User: The target is a DUF6883 domain-containing protein from Alphaproteobacteria.

Target sequence: MQLFGDKASISEAKLTEYILSTTHRIGANKARVFKSALGIGLAEVAVLRSALLDAARTQTPNFIRQDKFGQHYAIVLKLAYGTKSAFVRSLWVIRTGDDVAKFVSAFVVNDRRAGSEDKNHD

Starting binder: GSKEEFSAYSREDIEILKSYAQMALRILQEGARVENPEAYEGVTEDNARDLLRFAEARLRENQ

Predicted complex (target, then binder):
């Protein structure tokens, strides 16, 4: 699987009006979790945007499926901000016939390593 | 333009989110199998229901 590299695009409005917005009546829960888990709200939108784009440049995306919209991928990144850190899952689509991964959404997820075998230290 | 047209999320985005959330719930609640389970790892039921609630509400507004 190839990296998205520099061919990744994020609509600023998705971050400011949905992901980190507390004024969207239905979507505000996502913003509250970003604030409680990471201290990231609207004033820190650049931190989130930069982290998402850096993940697109450096991490292998996880294929979800192909459908009539194109090919869908997820990237999980560990975001550290201040004294807090959390895993953030981001969703992306590359439309059929296109080569740019377009950002769809992001949200805080459970640390998948919390249930893994890597607790071998005494 | 119109306030419906200035939504940050297109109908395509909303359908993508709905489909992802529905599959996440099937995995969590019914043990459904998918081609790449890492694409859903760490997703909680709260994550999926929040995405689905948003998507369904937006689809009703755009009918």
């Amino acid at each position: 699987m190839q990296l998205f590299g520099d061919k990744a695009s994020i609509s600023e409005a998705k971050l400011t009006e949905y992901i980190l917005s507390t004024t969207h009546r239905i979507g505000a829960n996502k913003a509250r979790v970003f604030k409680s888990a990471l201290g990231i709200g609207l004033a820190e939108v650049a931190v989130l945007r930069s982290a998402l784009l850096d993940a697109a440049r450096t991490q292998t995306p996880n294929f979800i499926r192909q459908d009539k919209f194109g090919q869908h991928y997820a990237i999980v990144l560990k975001l550290a901000y201040g004294t807090k850190s959390a895993f953030v899952r981001s969703l992306w689509v590359i439309r059929t016939g296109d080569d740019v991964a377009k950002f769809v959404s992001a949200f805080v997820v459970n640390d998948r390593r919390a249930g893994s075998e890597d607790k071998n230290h005494d | 333009g119109s306030k419906e047209e200035f939504s940050a999320y297109s109908r395509e985005d909303i359908e993508i989110l709905k489909s992802y959330a529905q599959m996440a719930l099937r995995i969590l609640q019914e043990g459904a199998r998918v081609e790449n389970p890492e694409a859903y790892e760490g997703v909680t039921e709260d994550n999926a229901r929040d995405l689905l609630r948003f998507a369904e509400a937006r689809l009703r507004e755009n009918q």

Reply: All structures and binding effects here come from computational prediction, not from laboratory measurement.

User: What's the predicted outcome of E15→R + E35→L + L51→Y + A57→P in the binder?

Reply: A large reduction in predicted binding. The design finds no reliable pose. Originally, E15, E35 and L51 rest on target F69, F63 and F107, respectively. Proline may disrupt helix 3, but no substitution can be singled out. The starting binder remains the reference, the best design so far.

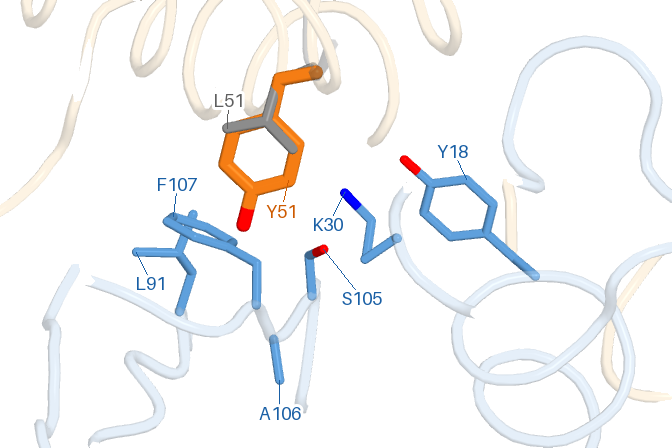
L51→Y overlaid on the reference pose near target Y18, K30 and F107, with old side chain gray, new orange and target blue. Each close-up shows one of several predicted models, with close polar atoms joined by dashes; the description keeps to bonds found in a majority of the models.

User: True or false: D50→Q weakens predicted binding.

Reply: True, it is modelled as weaker. D50, in helix 3, forms a salt bridge with target K30, whereas neutral glutamine only grazes target I26 and N29. Losing the charge pair probably matters in this pose, so D50 stays.

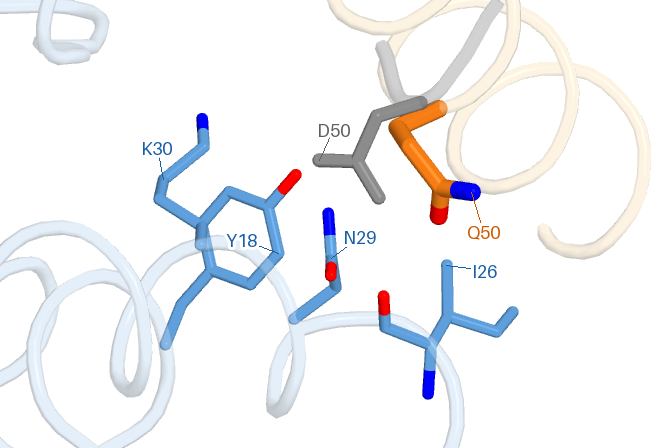
D50→Q beside target I26, N29 and K30.

User: Is V43→Y predicted to harm or help the complex?

Reply: It is very harmful. Loop residue V43 lies against target R89. Tyrosine keeps that contact and reaches target F107, but binder L51 loses F107 and binder E35 loses target F63. The bulky ring may crowd its neighbours, and valine stays.

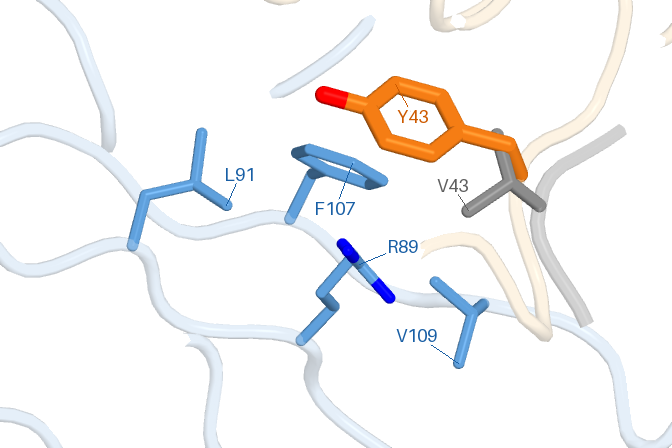
V43→Y near target R89 and F107.

User: Could R58→Y boost predicted affinity for the target?

Reply: Yes, it is expected to, and this design becomes the reference. R58, in helix 3, only brushes target H24, and tyrosine has no stable contact, so the benefit seems indirect. Binder E5 now engages target H24 and R25, and binder S7 hydrogen-bonds to target E17. Some contacts disappear, including binder D50's salt bridge with target K30.

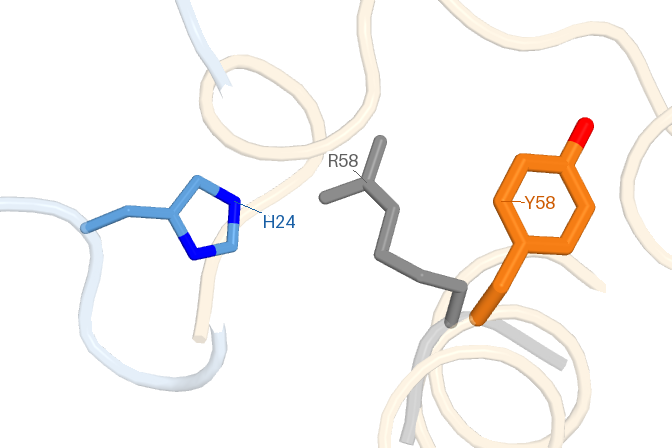
R58→Y near target H24.

User: What does D50→Q do to predicted binding on this reference?

Reply: There is no meaningful shift, and it is not kept. D50 now merely skims target N29, while glutamine hydrogen-bonds to the backbone of target I26 and leans on K30. With no salt bridge left to lose, the substitution plausibly costs less than before.

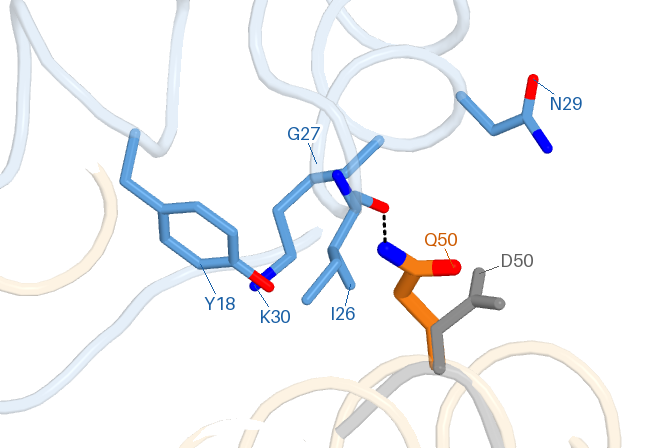
D50→Q among target I26, N29 and K30.

User: True or false: D13→E + Y20→W + N47→D + F54→M is expected to make a weaker binder.

Reply: True, it is predicted to be far weaker and is dropped. Position 13 adds a salt bridge with target K102, and position 20 extends from target I64 and L91 to R89 and F107. Position 47 trades its hydrogen bond to target V108 for a salt bridge with K30, while position 54 loses target H24. Added contacts evidently need not mean a better fit.

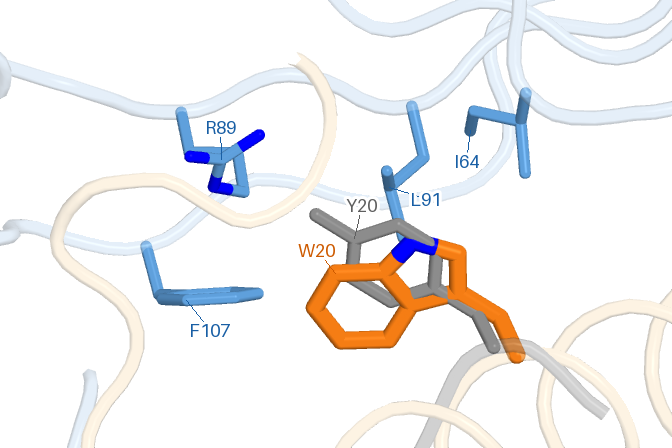
Y20→W among target I64, R89, L91 and F107.

User: Is S2→Q + E15→M + Y40→F + R53→Q harmful or helpful?

Reply: Neither; it is predicted to be roughly neutral, so the reference stands. Position 2 still grazes target R25, and positions 15, 40 and 53 still meet target F69, I64 and I26. These contacts seem not to require the original charges or the tyrosine hydroxyl.

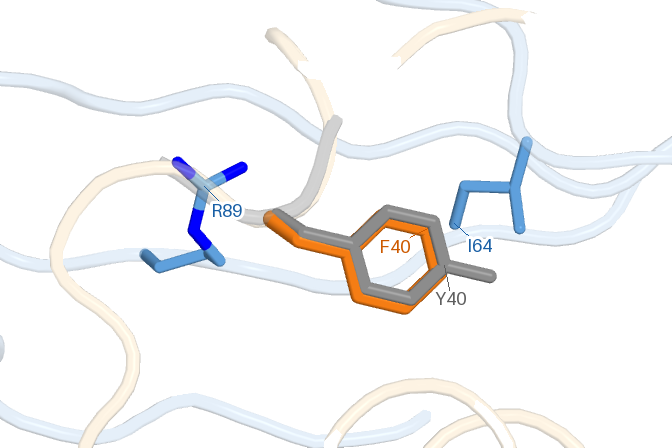
Y40→F beside target I64 and R89.

User: Could E38→N + E41→Y + V43→T + L51→K strengthen predicted binding?

Reply: No, predicted binding drops sharply, and the design is discarded. Position 38 keeps its backbone hydrogen bond to target R89, but positions 41 and 43 lose their hold on that arginine, with Y41 meeting target R113 and A114 instead. Position 51 leaves target F107 and puts a positive charge near target K30, which probably repels it.

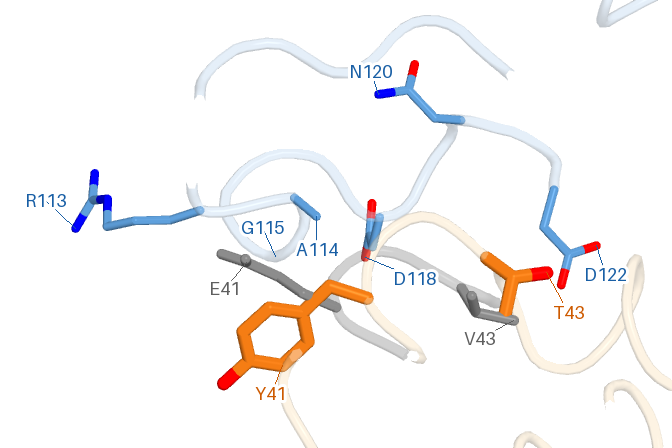
E41→Y + V43→T near target R113 and A114, with the old binder overlaid on the new pose.

User: What's the expected binding outcome of E38→Q?

Reply: No real change, and the reference stays. Both residues hydrogen-bond to target R89 through the binder's loop backbone, which probably makes the side chain's charge dispensable.

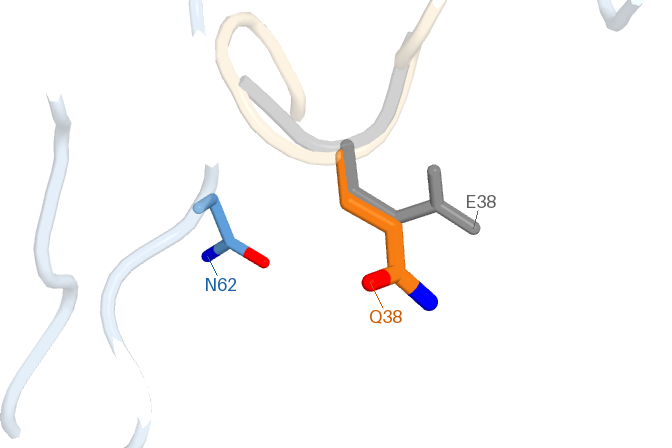
E38→Q near target N62.

User: True or false: Y20→F + E38→L + F54→P + E61→D lowers predicted affinity.

Reply: True, by a wide margin, so none is kept. Position 20 retains target I64 and L91, but position 38 loses its bond to target R89. Proline at 54 gives up target Y18 and H24 and may distort helix 3. The shorter acid at 61 no longer pairs with target R25.

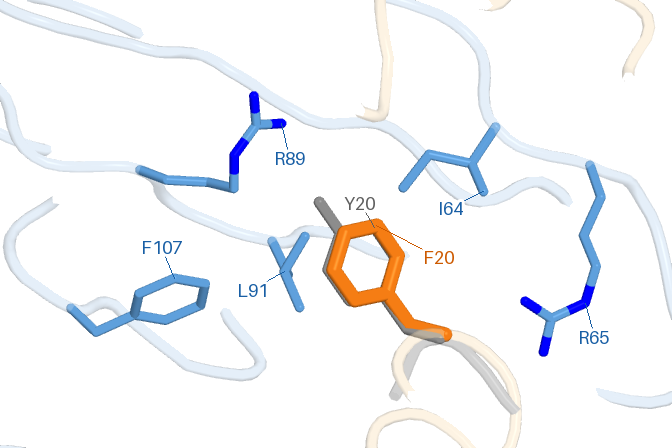
Y20→F near target I64, R65 and L91.

User: Does Y9→L + D13→L + L17→E + F54→L harm or help?

Reply: It is predicted to do great harm and is set aside. Position 9 loses target K14, Y18 and the hydrogen bond to V104's backbone, and position 13 loses its salt bridge with K14. Position 17 leaves target V104 for Y18, S105 and K30, while 54 shifts from target H24 toward G27 and K30. The new polar contacts apparently cannot replace the old anchors.

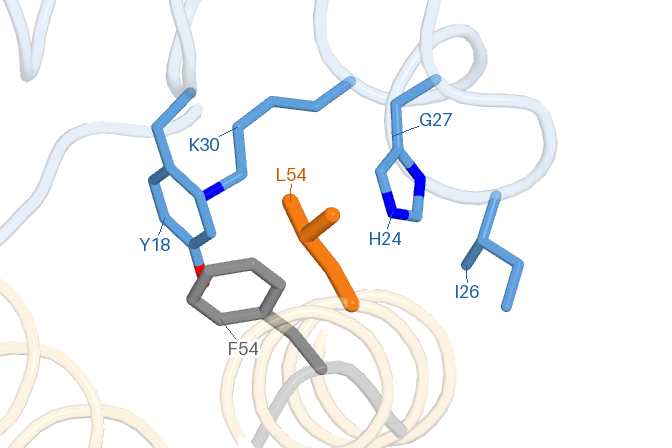
F54→L among target Y18, H24, I26 and K30.

User: Could L17→F + N36→I raise computed affinity?

Reply: No, they are predicted to lower it drastically, and both are rejected. No dependable pose emerges. In the reference, L17 of helix 2 sits on target V104, and loop residue N36 hydrogen-bonds to target F63's backbone. The ring may be too large, and isoleucine's side chain cannot hydrogen-bond; either could be responsible.

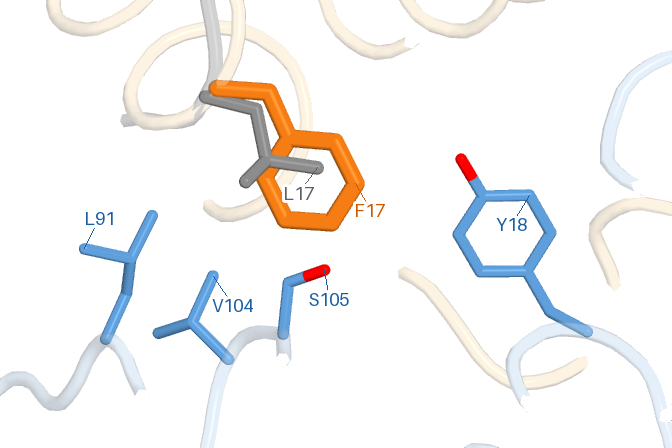
L17→F near target Y18, L91 and V104.

User: What's the predicted outcome of Y20→F alone?

Reply: A large reduction, so tyrosine stays. Both rings pack from helix 2 against target I64 and L91, but binder E38 loses its bond to target R89 and binder R53 leaves target I26. The hydroxyl evidently matters, although the contacts do not show why.

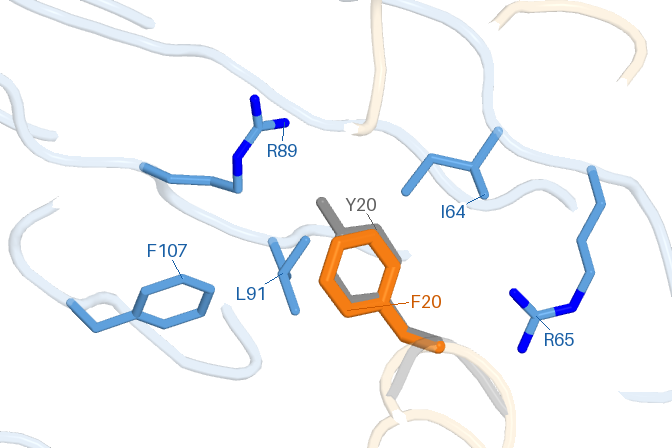
Y20→F beside target I64, R89 and L91.

User: True or false: F6→L + A24→V + T44→S + Y58→W weakens the modelled complex.

Reply: True, predicted binding falls and the reference holds. Position 6 moves from grazing target R25 and I26 to packing on H24, while 24, 44 and 58 still make little or no contact. The bonds from binder E5 and S7 that arrived with Y58 vanish, which may explain the decline.

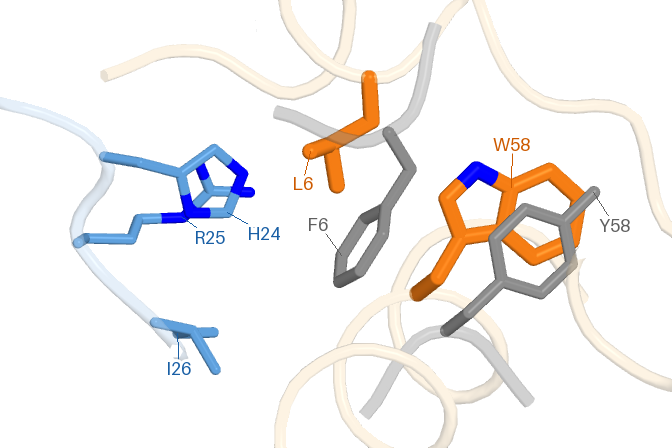
F6→L + Y58→W near target H24, R25 and I26.

User: Is D13→E + E15→Y + E38→Q + D50→Q harmful or helpful?

Reply: Helpful, by prediction, and all carry into the new reference. E13 keeps the salt bridge with target K14, Y15 offers an aromatic ring to target F69, and Q38 keeps the bond to target R89. Q50 gains contact with target I26 and K30. The two glutamines are individually neutral on the preceding reference, which points toward E13, Y15 or a combined effect.

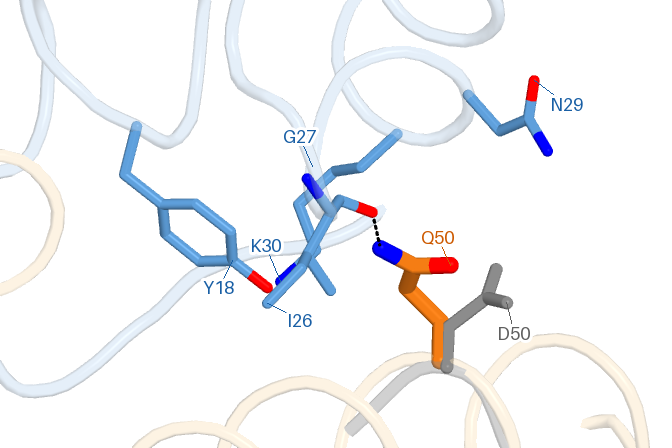
D50→Q near target Y18, I26 and K30.

User: Could S2→P + I14→A boost predicted binding?

Reply: Yes, it is expected to, making this the reference. Position 2 only brushes target R25 before and after, and position 14 has no lasting target contact. Binder E13 newly rests on target V104, hinting at a subtle repositioning, but the contacts leave the gain largely unexplained.

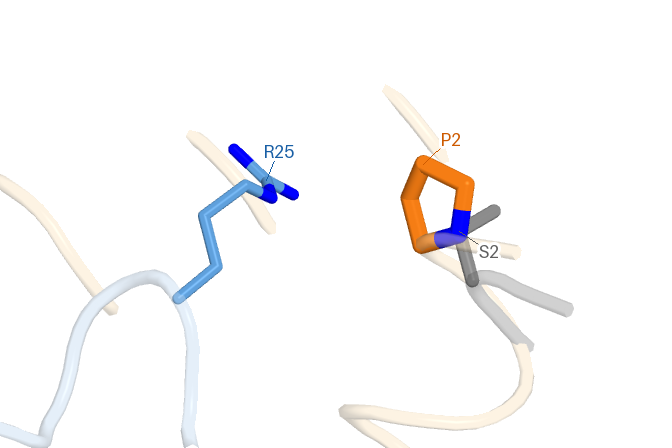
S2→P near target R25.

User: What's the computed outcome of E13→R + R33→G?

Reply: A steep reduction in predicted binding, so neither is kept. The design has no trustworthy pose. Arginine at 13 would replace the salt bridge to target K14 with like charges. R33 has no steady target contact, but glycine could loosen its loop.

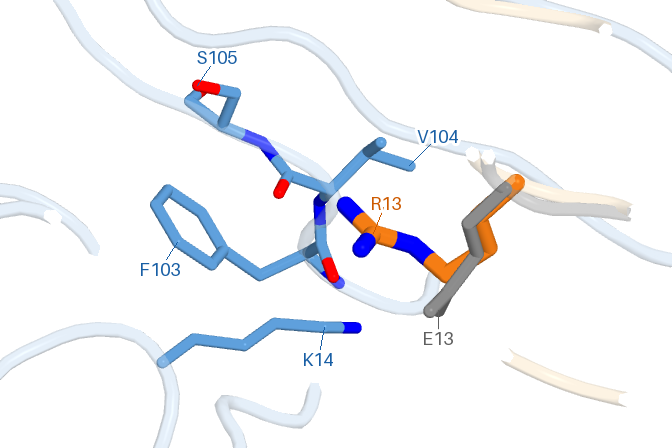
E13→R overlaid on the reference pose near target K14 and V104.

User: True or false: E5→M + Y15→K + L17→M + N47→R gives weaker predicted binding.

Reply: True, it is modelled as much weaker, and the reference is unchanged. Position 5 loses its salt bridge with target R25, and position 47 loses its hydrogen bond to target V108's backbone. Positions 15 and 17 still touch target F69 and V104, but binder L51 slips off target F107. The added positive charges may also suit this basic surface poorly.

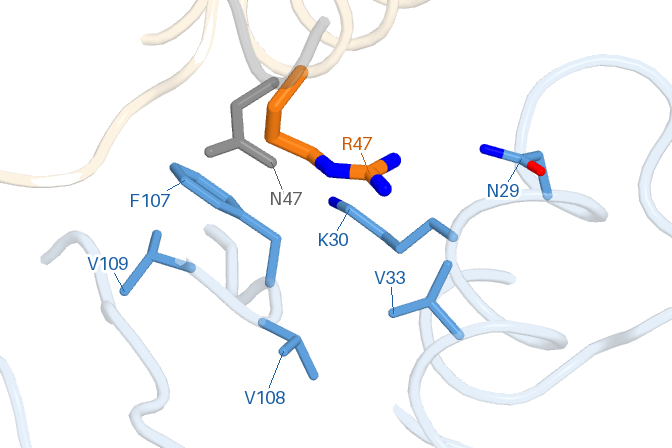
N47→R near target K30, F107 and V108.

User: Which design is best overall, and what does this target want?

Reply: The best carries S2→P + D13→E + I14→A + E15→Y + E38→Q + D50→Q + R58→Y. It is predicted to bind far better than the start, with a confidently modelled interface.

Final binder: GPKEEFSAYSREEAYILKSYAQMALRILQEGARVENPQAYEGVTEDNARQLLRFAEAYLRENQ

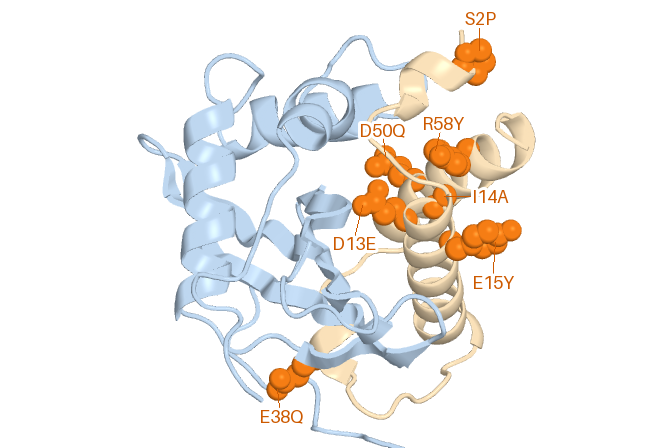
The final complex, with the target pale blue, the binder pale orange and side chains differing from the start as orange spheres.

The predictions favor hydrophobic packing over the target's strands: binder I16 on target F69, H72 and V93, L17 on V104, Y20 on I64 and L91, and L51 on F107. Binder rings Y9 and F54 cover target Y18, and Y15 rests on target F69, though position 15 seems to tolerate other side chains.

Around this core, the predictions favor acids facing basic residues: binder E5 and E61 toward target R25, E12 toward R95, and E13 toward K14. Binder Y9, N36 and N47 hydrogen-bond to the target's backbone, while the binder's loop backbone at 38, 39 and 41 holds target R89. Y58 helps, apparently indirectly.

The clearest things to avoid are phenylalanine at binder position 20 and tyrosine at 43, each predicted to be very costly alone. With less certainty, since they appear only in combinations, the predictions also disfavor proline within helix 3, positive charges facing target K14 or K30, and replacing binder Y9, L17, N47 or F54.